User: Which surface of the target does this antibody Fv cover? The target is a polyketide cyclase/dehydrase/lipid transport protein from Marinimicrobium, possibly a single domain of it.

Target: MLFFDTEYLIRRPLTDVFSCLSDFQRYLMQLPEFYGAHLTTDDSSIAPGKVYWISVPEADYAYRTRLELIEVCSPERLVYDYQYTALENDTPLSAKEGPMPWDRARVALTCSACEEGTRVSAQMWVFGVQGFLARWKVNALKTTSARAQKSANDNMVRVIENLLDDSAADR

Starting design: VH: QVQLVQSGAEVKKPGASVKVSCKASGYFFPFDFIHWVRQAPGQGLEWMGRIIFVDGHTKYAPRLQDRVTMTRDTSTSTVYMELSSLRSEDTAVYYCARYASTSLEYWGQGTTVTVSS VL: DVVMTQSPLSLPVTLGQPASISCKSSQSLLRSDGRTYLNWFQQRPGQSPRRLIYEVSNRDSGVPDRFSGSGSGTDFTLKISRVEAEDVGVYYCMQSIQLPFTFGQGTRLEIK

In silico complex, binder last:
């Protein structure tokens, strides 16, 4: 089920933009959407199969997000999956008590060069939407998220551009 | 920046209920944890409970769990706190707050609830 | 519940002088993740609480560096190196290691 389909412009060169977008450790925790969250991963290279964990802990309760790189085709395409798990005292809650009306999401980013910089097309599909109640919840989230997606796009552009500018200044 | 805007002051009689709203200036993100804290006149701060925006999952202070209900409306990016069977000791300023960086980072302006006969 | 105890409850201070506020918890605020869940808030007259410090010693954005936090385990301190007129208000410590979150009684800082 398609959850969003959007596009944004990052006014920086394609290879620099893709290098940043494919490296979650550089930018993810600077996005307002992940404020206060923690990112962990291993020392493996940025390649298909690499896993990241995002944790939002609160006392004895947490959301944990697993990100897995599915496709990394520099400089044009990044595909990753992510799944939410709610935890109580480090014990996964049942799927019925999970935070999302879906089991898994897939995000595809496609980058191309243009005169102003890099055009990024972003799409997200959600899987495991079962039953009328779950479909109703997904549709409600899509309606709310349309404005949130514009803000998320603007945040992504600002964060990536600032990071690339800071790296240039260090040189 | 997220700003939290709460509903206006309320005057209630003992035994009534009150429902206070808290709205983000833009929107709540799915994993926003919104907490409620109250402060009686001239007194300290008391944690009441919290709600997770995406699924409405709640935890309440044990002292209040029989009387407090927290809900949210995804279409309006609003959370609600309802306190029933009001008593004079429930007279307080009620705050919503956003959880971040292991604590309560951003607070609403507060809503005064007065319970008097 | 974790009990938080502040001292002093009233703190008159001369402008430009240092101030120190103690907070003690009934149990350790250190979690197995290596973090200590102790926070400080300021409430100016007629205003909502404002977070000053999280995780013992991390100042929030826009908090002046004259505010500092220290401590470990169960014993914590908020210091103001030079008190200014704008610092008048009530200061609270809070533990966030477990629900319910609990606050100290508050320390009223006044200029004498």
């Amino acid at each position: 089920m398609l959850f969003f389909d959007t596009e944004y412009l990052i006014r920086r060169p394609l290879t620099d933009v893709f290098s940043c977008l494919s490296d979650f450790q550089r930018y993810l925790m600077q996005l307002p959407e992940f404020y206060g969250a923690h990112l962990t991963t291993d020392d493996s290279s940025i390649a298909p199969g690499k896993v990241y964990w995002i944790s939002v802990p609160e006392a004895d309760y947490a959301y944990r997000t697993r990100l897995e790189l599915i496709e990394v085709c520099s400089p044009e395409r990044l595909v990753y999956d992510y799944q939410y798990t709610a935890l109580e005292n480090d014990t996964p809650l049942s799927a019925k008590e999970g935070p999302m009306p879906w089991d898994r999401a897939r995000v595809a980013l496609t980058c191309s060069a243009c005169e102003e910089g890099t055009r990024v097309s972003a799409q997200m599909w959600v899987f495991g939407v079962q039953g009328f109640l779950a479909r109703w919840k997904v549709n409600a989230l899509k309606t709310t998220s349309a404005r949130a997606q514009k803000s998320a796009n603007d945040n992504m552009v600002r964060v990536i551009e600032n990071l690339l500018d800071d790296s240039a200044a260090d040189r | 920046q997220v700003q939290l805007v709460q509903s206006g002051a309320e005057v209630k009689k003992p035994g009534a209920s009150v429902k206070v709203s808290c709205k983000a200036s833009g929107y709540f993100f799915p994993f926003d944890f919104i907490h409620w804290v109250r402060q009686a006149p001239g007194q300290g701060l008391e944690w009441m409970g919290r709600i997770i925006f995406v699924d409405g999952h709640t935890k309440y202070a044990p002292r209040l769990q029989d009387r407090v209900t927290m809900t949210r409306d995804t279409s309006t990016s609003t959370v609600y706190m309802e306190l029933s069977s009001l008593r004079s000791e429930d007279t307080a300023v009620y705050y919503c707050a956003r959880y971040a960086s292991t604590s309560l980072e951003y607070w609403g302006q507060g809503t005064t609830v007065t319970v008097s006969s | 519940d974790v009990v938080m105890t502040q001292s002093p409850l009233s703190l008159p201070v001369t402008l430009g002088q240092p101030a120190s506020i103690s907070c003690k918890s009934s149990q350790s605020l250190l979690r197995s993740d290596g973090r200590t869940y102790l926070n400080w808030f300021q409430q100016r007259p007629g205003q909502s609480p404002r977070r000053l410090i999280y995780e013992v010693s991390n100042r929030d954005s826009g908090v002046p560096d004259r505010f500092s936090g220290s401590g470990s385990g169960t014993d914590f301190t908020l210091k103001i190196s030079r008190v200014e007129a704008e610092d008048v208000g009530v200061y609270y410590c809070m533990q966030s290691i477990q629900l319910p979150f609990t606050f100290g009684q508050g320390t009223r800082l006044e200029i004498k």

Reply: The modelled site spans several loops, neighboring strands and a helix near the C-terminus, mixing aromatic side chains and prolines with acidic ones. Every structure and binding verdict here comes from computation, not experiment. Numbering is sequential along each chain, rather than by an antibody scheme.

User: What does heavy-chain F31A, in CDR-H1, do?

Reply: It ranks lower than the start, which remains the incumbent. The change cuts an aromatic ring down to a methyl group, but neither design is placed reliably on the target, so contacts cannot explain the result.

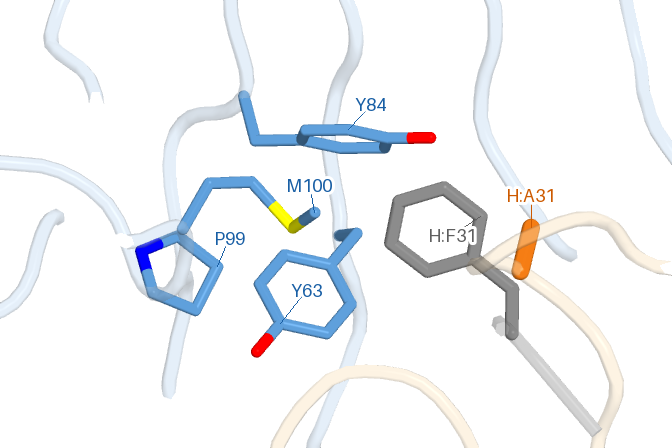
Heavy-chain F31A beside target Y63, Y84, P99 and M100, with the old side chain gray, the new one orange and target residues blue. Dashes in these pictures mark polar contacts in a single prediction; the text goes by what most predictions agree on, which may be fewer bonds.

User: And light-chain R31Y, in CDR-L1?

Reply: This candidate comes out behind in the prediction and is dropped. A neutral ring replaces a flexible, positive side chain, still without a dependable pose to interpret.

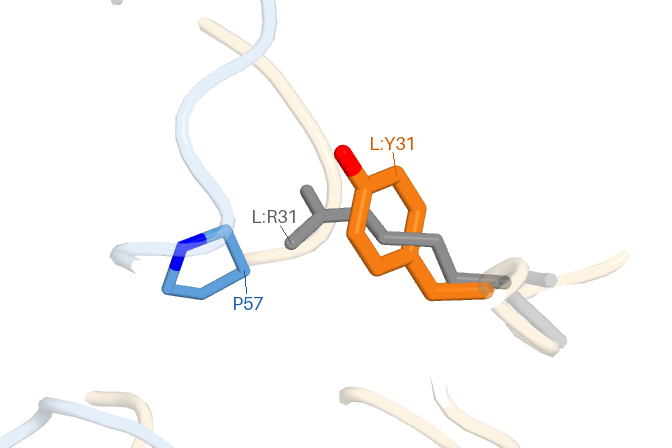
Light-chain R31Y near target P57, with the old binder laid onto the new pose.

User: How does heavy-chain S101F, in CDR-H3, fare?

Reply: It ranks higher and becomes the incumbent. The antibody now settles into a defined position, with the phenylalanine against target Y35 and G36. Extra surface against that loop plausibly helps in this background, though a shift in the shape of CDR-H3 could also contribute.

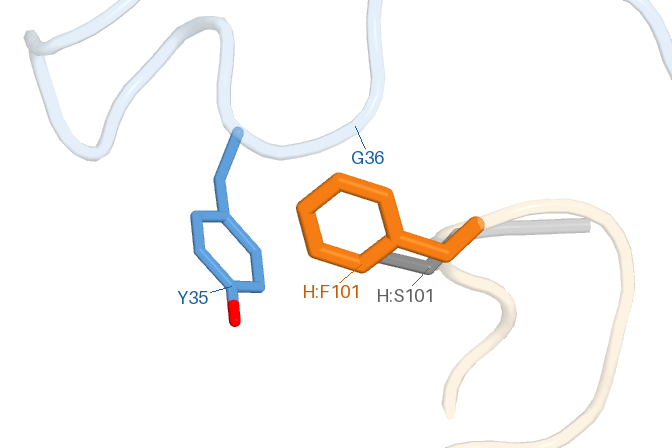
Heavy-chain S101F beside target Y35 and G36.

User: What happens with light-chain R31Y on this incumbent?

Reply: It ranks far lower and is not kept. The arginine lies against target A59 and hydrogen-bonds to its backbone, whereas with tyrosine the whole pose becomes uncertain. A rigid ring probably cannot reproduce arginine's reach toward that backbone.

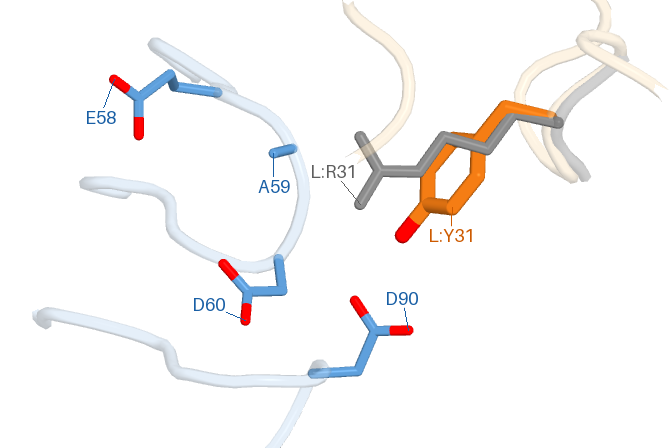
Light-chain R31Y, laid onto the earlier design's pose, near target E58, A59, D60 and D90.

User: What about light-chain S96F, in CDR-L3?

Reply: The prediction puts it far behind, so serine stays. Serine only grazes target A59, yet with phenylalanine the antibody loses its clear placement. So small a contact hardly explains that; the ring may crowd the antibody's own loops.

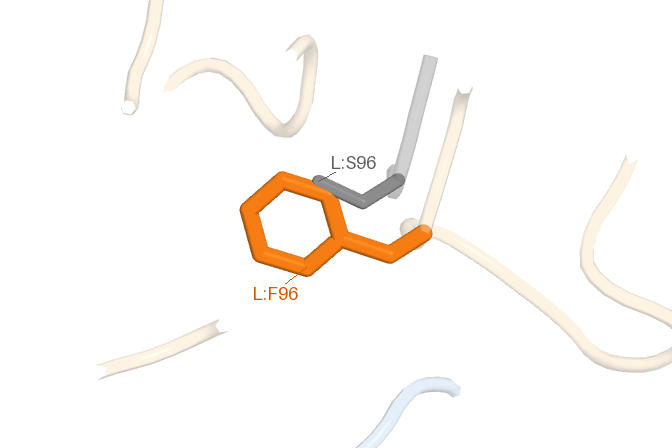
Light-chain S96F, with no target residue close enough to be drawn.

User: Suppose the candidate is heavy-chain F31V+F101S.

Reply: It comes out far behind in the prediction, and the incumbent stands. Heavy-chain F31 nestles among target Y63, Y84 and P99, while heavy-chain F101 meets target Y35 and G36. Without both rings no trustworthy pose remains, but the pair cannot show which loss matters more.

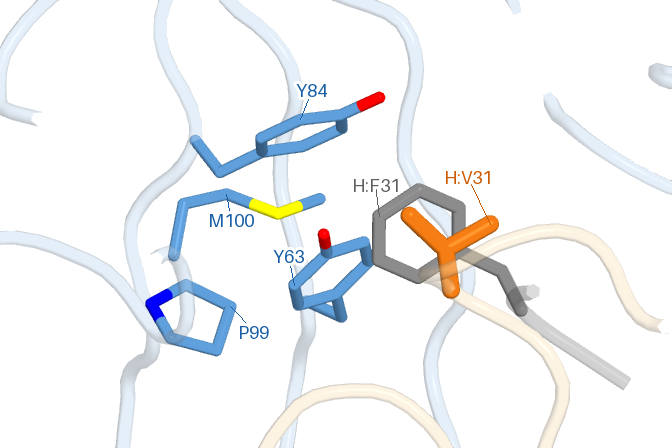
Heavy-chain F31V, from the paired change, beside target Y63, Y84, P99 and M100.

User: And heavy-chain F31V alone?

Reply: It also ranks far lower and is set aside. This one change is enough to unsettle the pose. Since alanine and valine both lose here, the patch formed by target Y63, Y84 and P99 seems to need a large ring, with small hydrophobic groups falling short.

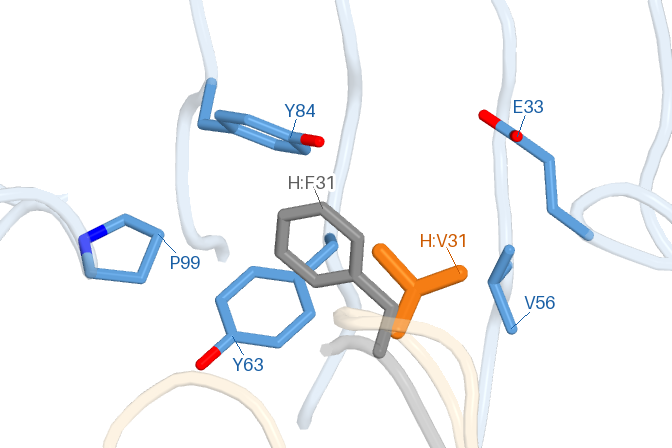
Heavy-chain F31V near target E33, V56, Y63, Y84 and P99.

User: Where does heavy-chain G26N, in CDR-H1, land?

Reply: It ranks about level with the incumbent, which keeps its glycine. A glancing contact with target R147 gives way to an equally faint one with target S151, so the added amide appears to find little to do.

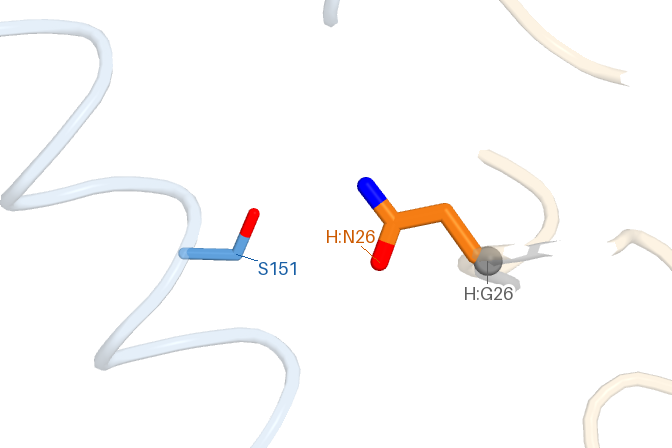
Heavy-chain G26N beside target S151.

User: What comes of heavy-chain H57R, in CDR-H2?

Reply: This candidate comes out ahead in the prediction and is carried forward. Histidine simply rests against target Y61. Arginine keeps that contact and adds hydrogen bonds to Y61 and the backbone of target E97. Its length and multiple donors likely let it bridge the two, outweighing a hydrogen bond lost between heavy-chain Y27 and target S151.

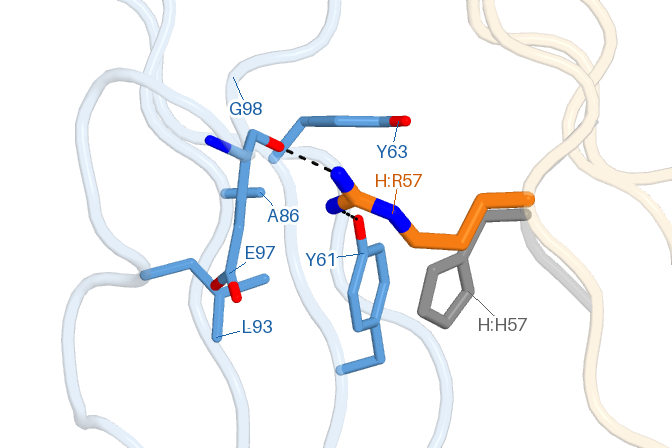
Heavy-chain H57R among target Y61, Y63, L93, E97 and G98.

User: How about heavy-chain E105G, in CDR-H3?

Reply: It ranks higher and takes over as incumbent. Glutamate touches and hydrogen-bonds to target Y35, while glycine makes no lasting contact, so the local picture does not explain the gain.

Elsewhere, the heavy-chain G26 backbone gains a hydrogen bond to target N155, heavy-chain Y27 moves from target A148 to E33, and heavy-chain F28 meets target T144. Heavy-chain F29 and D55 let go of target P32 and P99, respectively. Removing the charge or loosening the loop may let CDR-H1 seat differently.

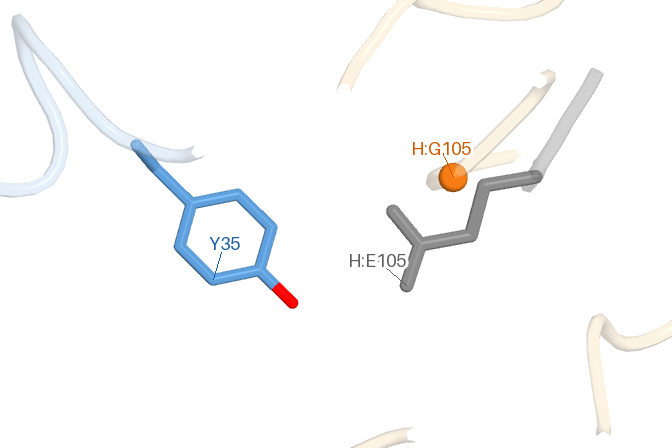
Heavy-chain E105G beside target Y35.

User: What does heavy-chain Y27M+D55M give, across CDR-H1 and CDR-H2?

Reply: The pair ranks lower, and neither change is kept. Heavy-chain Y27 lies against target P32 and E33, whereas its replacement meets target A148. Heavy-chain D55 hydrogen-bonds to target Y63, and methionine trades that for contact with target G98 and P99.

Heavy-chain R57 gains a salt bridge to target E88, and heavy-chain F29 regains target P32. However, heavy-chain G26 loses its bond to target N155, and heavy-chain F28 leaves target T144 and S145. The losses apparently dominate, though neither change can be blamed alone.

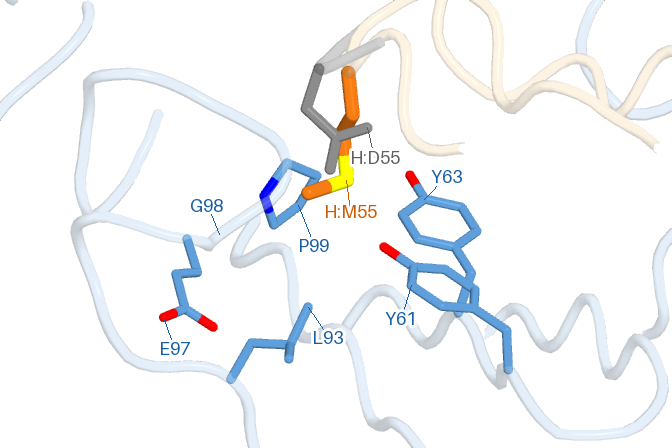
Heavy-chain D55M near target Y61, Y63, G98 and P99.

User: And heavy-chain F29D, in CDR-H1?

Reply: It falls far behind in the prediction, leaving the incumbent in place. Phenylalanine presses against target E33 and F34, and with aspartate there is no reliable pose. Losing hydrophobic surface while putting a negative charge near a glutamate is a likely cause.

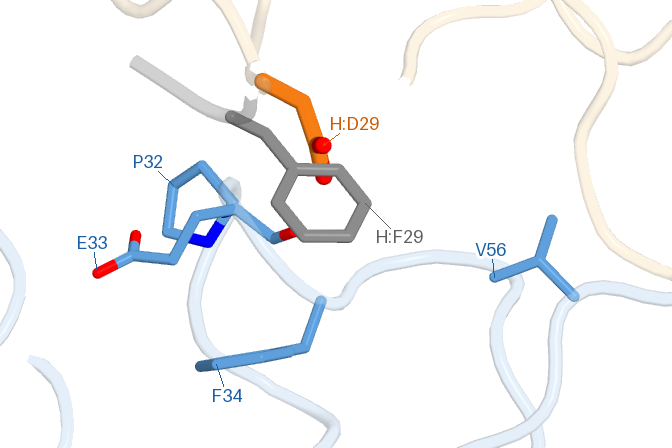
Heavy-chain F29D beside target P32, E33, F34 and V56.

User: How does heavy-chain R98V + light-chain L99Y, in CDR-H3 and CDR-L3, compare?

Reply: It ranks lower, so both original residues stay. Heavy-chain R98 hydrogen-bonds to the backbone of target P32, which valine's side chain cannot do. The light-chain tyrosine keeps leucine's contact with target A59 and adds packing and a hydrogen bond with target E58, which light-chain F101 now also touches.

Meanwhile, heavy-chain CDR-H1 gains contacts with target A148 and P32 but gives up others with E33, T144 and N155. Losing the arginine's anchor might outweigh the additions, but the two changes are not tested separately.

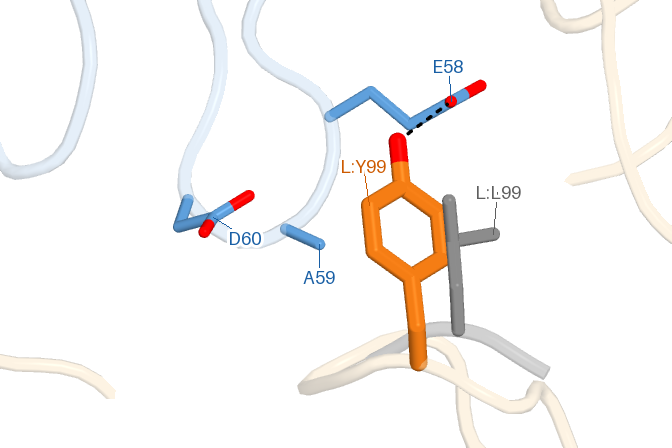
Light-chain L99Y beside target E58, A59 and D60.

User: What about heavy-chain P30I+F101G, in CDR-H1 and CDR-H3?

Reply: Together they come out ahead in the prediction, and both join the incumbent. Proline has no stable contact, while isoleucine just brushes target L141. Glycine gives up the ring's packing against target Y35 and G36, and the backbone-to-backbone hydrogen bond shifts from G36 to Y35.

Heavy-chain F28 and F29 also swap partners: F28 moves from target T144 to E33, adding a hydrogen bond from its own backbone, and F29 does the reverse move. Heavy-chain Y27 leaves target E33. Neither change earns the credit alone, but the ring that beats serine at heavy-chain 101 is evidently dispensable in this setting.

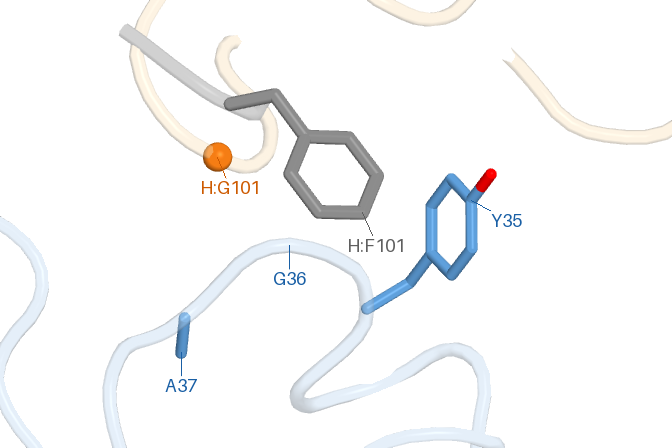
Heavy-chain F101G beside target Y35, G36 and A37.

User: What is the result for light-chain R35Y, in CDR-L1?

Reply: This candidate ranks higher and is kept. Arginine both touches and hydrogen-bonds to target H38, while tyrosine retains only the packing. A neutral aromatic ring may suit the histidine better than a flexible cation, although the contacts alone do not establish that.

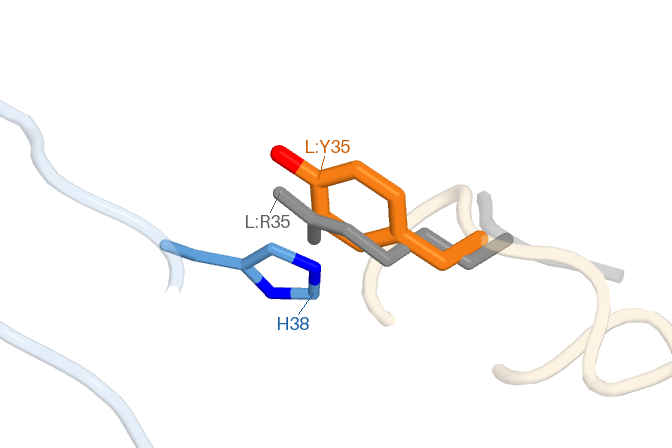
Light-chain R35Y beside target H38.

User: Which design is best overall?

Reply: It carries heavy-chain P30I+H57R+S101G+E105G and light-chain R35Y. It ranks far higher than the start and has a confidently predicted interface.

Final design: VH: QVQLVQSGAEVKKPGASVKVSCKASGYFFIFDFIHWVRQAPGQGLEWMGRIIFVDGRTKYAPRLQDRVTMTRDTSTSTVYMELSSLRSEDTAVYYCARYAGTSLGYWGQGTTVTVSS VL: DVVMTQSPLSLPVTLGQPASISCKSSQSLLRSDGYTYLNWFQQRPGQSPRRLIYEVSNRDSGVPDRFSGSGSGTDFTLKISRVEAEDVGVYYCMQSIQLPFTFGQGTRLEIK

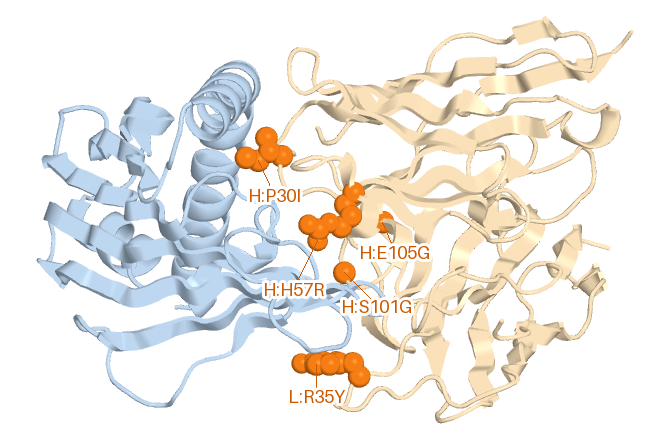
The whole final complex, with the target pale blue, the binder pale orange and side chains that differ from the start as orange spheres.

User: So what does this target want from a binder?

Reply: The predictions favor aromatic rings in heavy-chain CDR-H1, especially F31, which ends up against target Y84 and M100, and F29, against target T144 and A148. They also favor arginines that reach the target's backbone: heavy-chain R57 to E97, light-chain R31 to A59 and, less certainly, heavy-chain R98 to P32. Tyrosine is preferred at light-chain 35, as is glycine at heavy-chain 105 and, alongside I30, at heavy-chain 101.

In the final model, heavy-chain F33, H35, R50 and Y99 surround target E58, with R50 supplying a salt bridge, though no candidate tests them.

The predictions argue against shrinking heavy-chain F31, putting aspartate at heavy-chain 29, or placing bulky rings at light-chain 31 or 96. They reward the fit of the loops as a whole more consistently than any single added hydrogen bond.